Interviewer: The starting design is an antibody Fv against an HPt domain-containing protein from Flavobacteriaceae.

The target sequence is: MLAILKRELPEEIAIYKEQMRRKDFVIAAQSVHKLKHKISILGLEKSYYIAEEYEDDLKNSNIDLQLSFEDILKLLNQFVIEI

The starting design is: VH: QVQLPESGPRLVKPSETLSLTCSVSGESIKSSKVYWTWIRQHPGKGLEWIGNISYSGRTFYSPSLKTRLTISIDTSKNQFYLRLNSATAADTAVYYCAREGGVVSPEGYVSYAMDVWGQGTTVTVSS VL: DIVMTQSPLSLPVTPGEPASISCRSSQSLGEGLSLIFVDWYLQKPGQSPQLLIYLVSNRFSGVPDRFSGSGSGTYFTLKISRVEAEDVGVYYCMQDHFSPPTFGQGTKVEIK

Predicted structure:
């Protein structure tokens, strides 16, 4: 499980960041959906709540949760890559 | 002002179902970015998170209670509910409902902390 | 489940003096991040709990600035710079990082 997360997370994060740079928010919501699944597998309670809300917000071009979500991406790196 | 009164029977017999209602006032229960939550406090002990239900109807349950626990929502009544099957004396507690709301820091970070609590209702499980 | 261990469990205080409560988690809750899901609640005598601090160090609306929080990793602290009589009650830390959310056992603050 962890080996798969280590392999997949860097690419999925990069895809999300590129979509956000281009302001392709509806497509970015699809990337958040995939990242949300990995957050769930890791048992990250409140990170999951934020990812779920952010996915819905992006479908409406609302980026209020972007700052929080990107801090969660840093946490995922700490959890998966640095261990 | 958001208020979350709890209601239900104060005495429950062992093996029966503990059922409580939280009535949400001052806010629609369908509000985005909130989770409707049950917490309990056993006599002489601390707080225990039971579970919640999201604005979209998704539930999250404490693993220790999951097999006996149902949390549900009725948007037409602006209420959410706790059902705990097969009650025992260990379920005697003060039960709180709470809102896990989108609390925002000055820098813009969002947390779903329990920012509104009900007054609590005591439920005793006894013969 | 993540265990949150509070110290001390009983804290008699003299009004006007500082007070400090610590909370230790059984696993790291993240290092050097702004989004660390540790909250503090106060339950005054005869009342429901109320939110004091969220995300380690942020005071909830209406909470006096004599309350402050800090910490990272496995160790978190709530400080009251000058205790007032209205600050009596039981203080709980809570982690919301790992499912399920869990509370510390509580610290009872009393005027001596």

How does it sit?

Designer: It lies across a mostly helical surface. Every structure and outcome here comes from a computer prediction, not an experiment. Numbering is sequential along each chain; residues marked VH or VL are the antibody's, and the rest are the target's.

VH faces Y48, Y49 and the acids E52, E53 and D57, while its CDR-H3 reaches L65 through D71. VL covers L44, L75 and F79. Between them, K46 forms salt bridges with VH E100 and VL D96.

Interviewer: How does the first candidate, VH E100L with VL F37T/D96R, fare?

Designer: It scores far below the starting design. The substitutions remove both acidic partners of K46, put a positive charge in place of one, and shrink VL F37, which rests against K46 and I50. No reliable pose emerges. Disrupting the surroundings of K46 is a plausible cause, but no single substitution can be blamed.

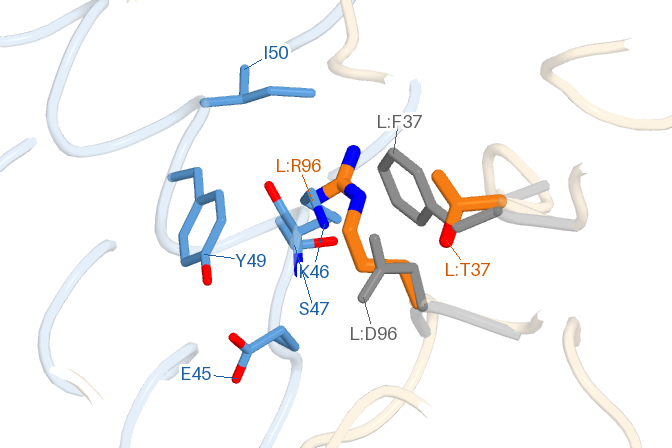
VL D96R and F37T are laid onto the earlier pose near K46 and I50, with old side chains gray, new ones orange and target residues blue. Here and below, any dashes link polar atoms that lie close in one sampled model; the description keeps to bonds found in a majority of the models.

Interviewer: What about VH G102R, in CDR-H3?

Designer: Predicted affinity increases, making this the running best. The glycine has no consistent contact, whereas arginine reaches E53 and forms a salt bridge, which probably suits this acidic patch. Neighbors shift too: VH Y112 gains a hydrogen bond to E53, and VH E100 loses its bridge to K46.

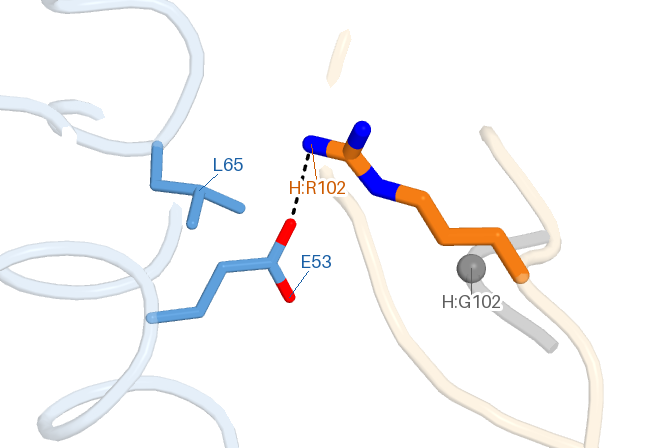
VH G102R is shown with target E53 and L65.

Interviewer: And VH E100A, in the same loop?

Designer: It is predicted to bind worse, so glutamate stays. In the running best, VH E100 only grazes K46 and Y49, and alanine makes no lasting contact. That small difference hardly explains the result. The acid may still balance the charge of K46 or support the loop.

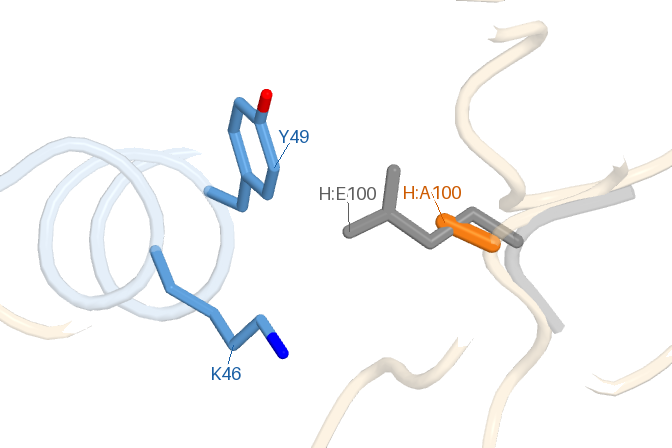
VH E100A is shown with target K46 and Y49.

Interviewer: What happens with VL S28D/S34F/F37L, all in CDR-L1?

Designer: The score is about level with the running best, which stands. VL D28 brings a negative charge near E82, where serine only brushed F79. VL F34 retains the backbone hydrogen bond to D71, and VL L37 keeps contact with K46 but not I50. The VH E100 bridge returns, so gains and losses may cancel.

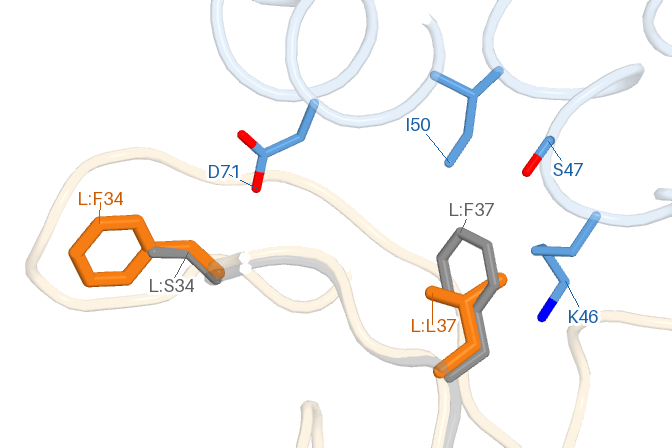
VL F37L and S34F are shown with target K46, S47, I50 and D71.

Interviewer: How about reversing a charge in that loop with VL E31R?

Designer: This candidate is superior by the score and becomes the running best. Both residues make the same backbone hydrogen bond to Q78, so the contacts don't account for it. Since E82 is nearby, removing an acid may relieve repulsion.

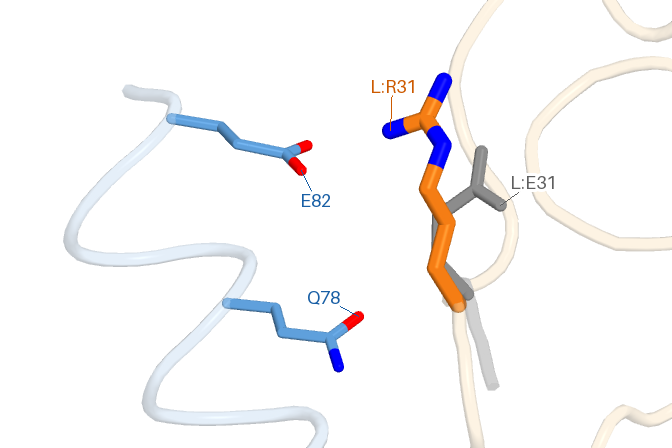
VL E31R is shown with target Q78 and E82.

Interviewer: What does VL S34K do?

Designer: Predicted affinity is essentially unchanged, and serine stays. Lysine keeps the backbone hydrogen bond to D71 but forms no salt bridge with it. A nearby opposite charge does not guarantee a pairing.

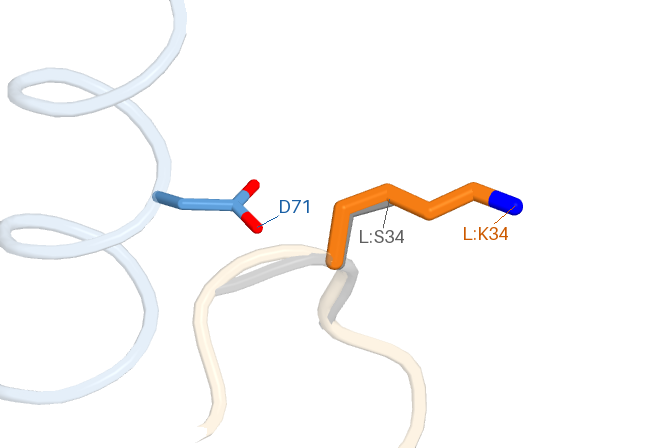
VL S34K is shown with target D71.

Interviewer: And VH F60N/Y109E with VL F37L?

Designer: It is predicted to bind much worse and is dropped. In CDR-H2, VH N60 still touches E45 and Y49, adding a hydrogen bond to the latter. VH E109 lies against L67 and D71 as tyrosine did, but now puts acid beside acid. VL L37 again loses I50, and VH Y112 loses its backbone bond to K46. Repulsion from D71 and the loss of aromatic rings are both plausible causes.

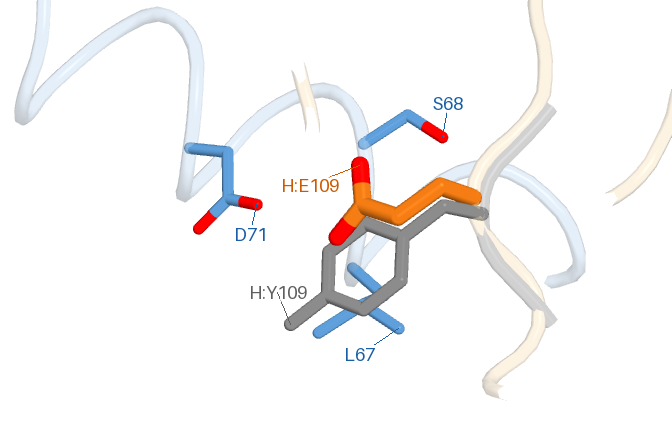
VH Y109E is shown with target L67, S68 and D71.

Interviewer: What about VH K33R with VL L33I/H97Q?

Designer: It scores above the running best and replaces it. In CDR-H1, VH R33 keeps the salt bridge to D57 and still leans on E53, though it no longer bridges to it. VH Y35 gains a hydrogen bond to E53. VL I33 covers D71, K74 and L75 as leucine did, and VL Q97 in CDR-L3 stays against L75. The fit may be subtly improved, but the credit belongs to the set.

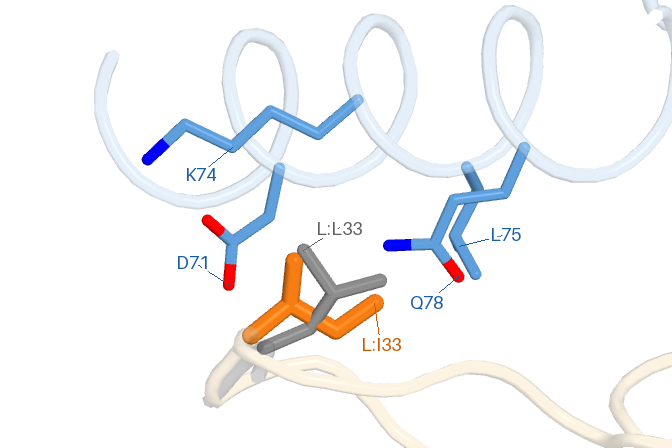
VL L33I is shown with target D71, K74, L75 and Q78.

Interviewer: How does VH R102V with VL F98P/S99L compare?

Designer: Predicted affinity decreases sharply, with no dependable pose, so none is kept. By now VH R102 only skims L65. VL F98, however, sits against L44 and F79, and VL S99 bonds backbone to backbone with G43. Proline removes the aromatic ring and constrains the backbone, which could upset both interactions, although the other substitutions may contribute.

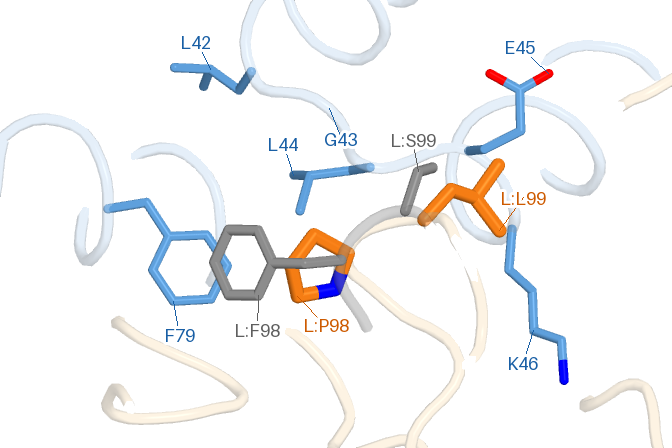
VL S99L and F98P are laid onto the earlier pose near target G43, L44 and F79.

Interviewer: And VL F98W alone?

Designer: It scores about the same, so phenylalanine stays. Tryptophan keeps L44 and F79 and also reaches L75, while VL S99 loses its bond to G43. This hydrophobic patch seems to accept a larger ring without rewarding it.

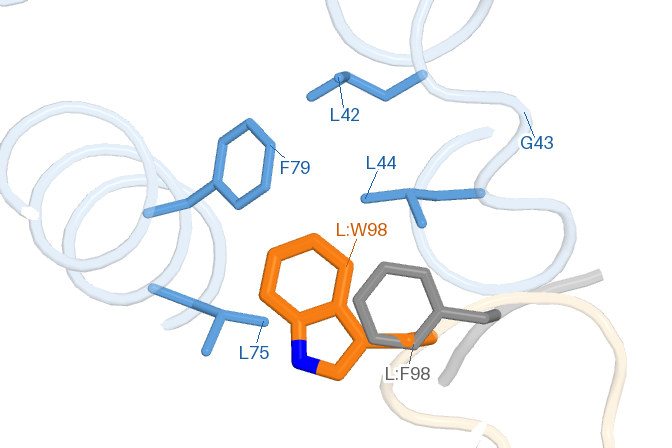
VL F98W is shown with target G43, L44, L75 and F79.

Interviewer: What about VH S56N, in CDR-H2?

Designer: It is expected neither to help nor to hurt, and is not adopted. Neither serine nor asparagine makes sustained contact with the target.

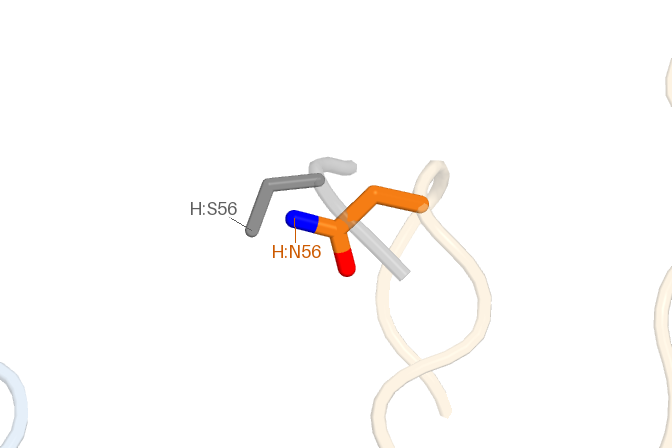
VH S56N is shown, with no target residue close enough to draw.

Interviewer: What happens with VL S34E?

Designer: The score holds roughly steady, and the running best stands. The backbone bond to D71 persists with glutamate, as with lysine and phenylalanine. This position appears to work through its main chain, so even an acid is tolerated.

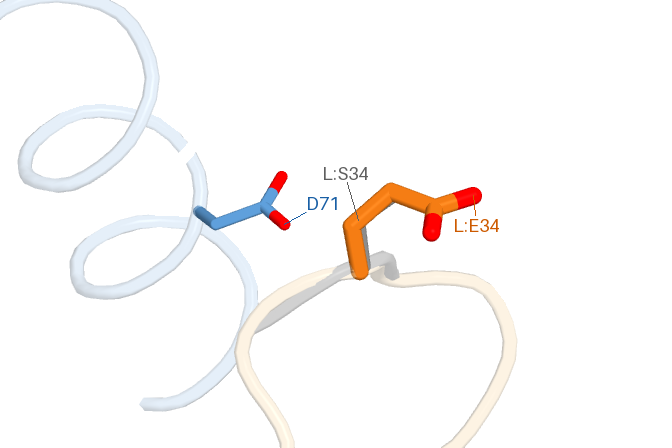
VL S34E is shown with target D71.

Interviewer: And its neighbor, with VL I33D?

Designer: That is expected to hurt greatly, so isoleucine stays. Aspartate makes a backbone hydrogen bond to K74 and a hydrogen bond to Q78, but gives up the packing against D71, K74 and L75. VL S34 also loses its bond to D71. The new polar contacts apparently cannot replace the hydrophobic cover that leucine or isoleucine provides.

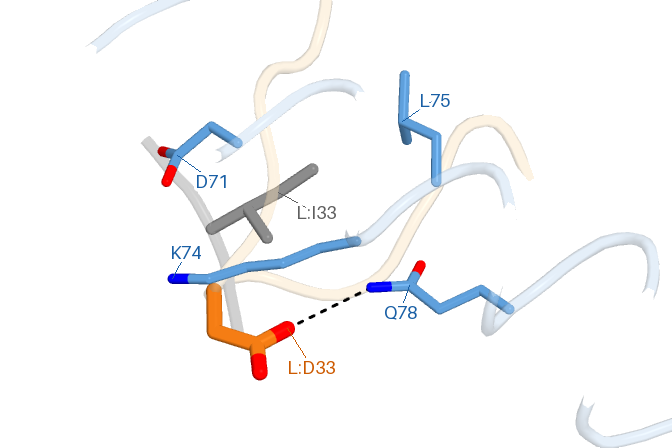
VL I33D is shown with target D71, K74, L75 and Q78.

Interviewer: How does VL R31Y fare?

Designer: It is predicted to bind about equally well, and arginine is retained. The backbone bond to Q78 remains. Because neutral tyrosine matches arginine, the earlier gain here probably reflects losing glutamate more than adding a positive charge.

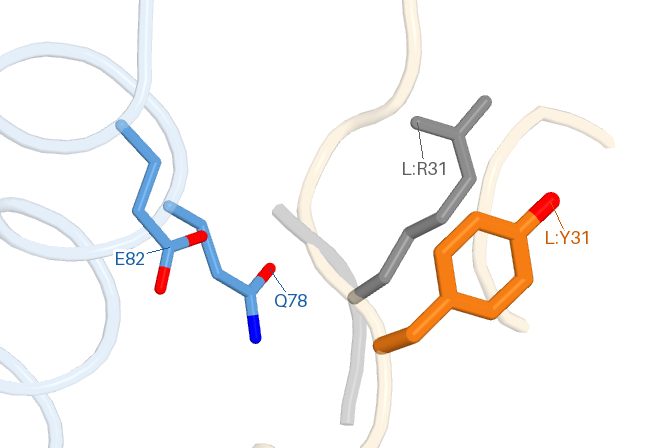
VL R31Y is shown with target Q78 and E82.

Interviewer: And VH Y109D with VL R31Y/F37N?

Designer: This candidate is far inferior by the score and is set aside. VH D109 loses L67 and places a like charge beside D71. VL N37 keeps K46 but loses I50, while VL Y31 still bonds to Q78. Since VL R31Y alone makes little difference, suspicion falls on the other substitutions, separately or together.

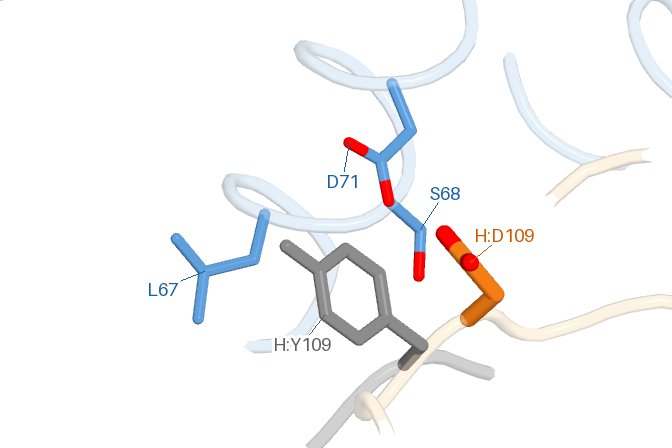
VH Y109D is shown with target L67, S68 and D71.

Interviewer: Which design is best overall?

Designer: The one carrying VH K33R/G102R and VL E31R/L33I/H97Q. It scores far above the start, and its interface is predicted with confidence.

Its sequence is: VH: QVQLPESGPRLVKPSETLSLTCSVSGESIKSSRVYWTWIRQHPGKGLEWIGNISYSGRTFYSPSLKTRLTISIDTSKNQFYLRLNSATAADTAVYYCAREGRVVSPEGYVSYAMDVWGQGTTVTVSS VL: DIVMTQSPLSLPVTPGEPASISCRSSQSLGRGISLIFVDWYLQKPGQSPQLLIYLVSNRFSGVPDRFSGSGSGTYFTLKISRVEAEDVGVYYCMQDQFSPPTFGQGTKVEIK

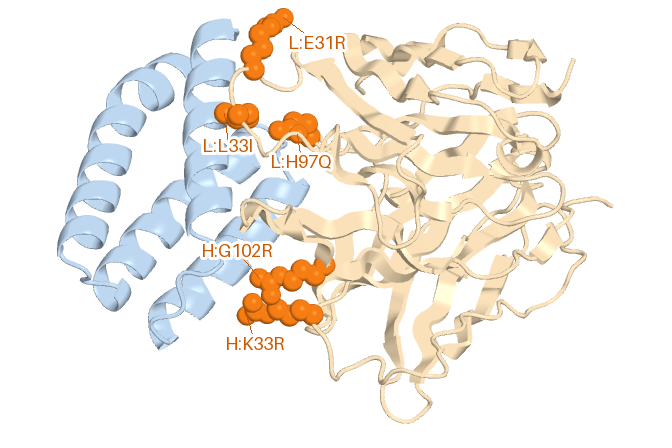
The whole final complex shows the target in pale blue, the antibody in pale orange and side chains that differ from the start as orange spheres.

Interviewer: What does this target want from a binder?

Designer: The predictions favor basic and hydrogen-bonding side chains facing E45, E52, E53 and D57, as VH R33, Y35, R58 and Y112 provide. Arginine is also favored over glycine at VH 102, although its salt bridge does not persist. Around K46, they favor keeping the acids VL D96 and VH E100.

The nonpolar contacts call for an aliphatic residue at VL 33 against L75 and an aromatic one at VL 98 against L44 and F79. VH Y109 against L67 and VL F37 against I50 look worth keeping, though neither is changed alone. VL 31 and 34 bond through the backbone, leaving more freedom in their side chains.

The predictions argue against acids at VL 31 and VL 33, and probably at VH 109 beside D71. Proline at VL 98 and stripping K46 of its partners also look risky, though that evidence comes from combined substitutions.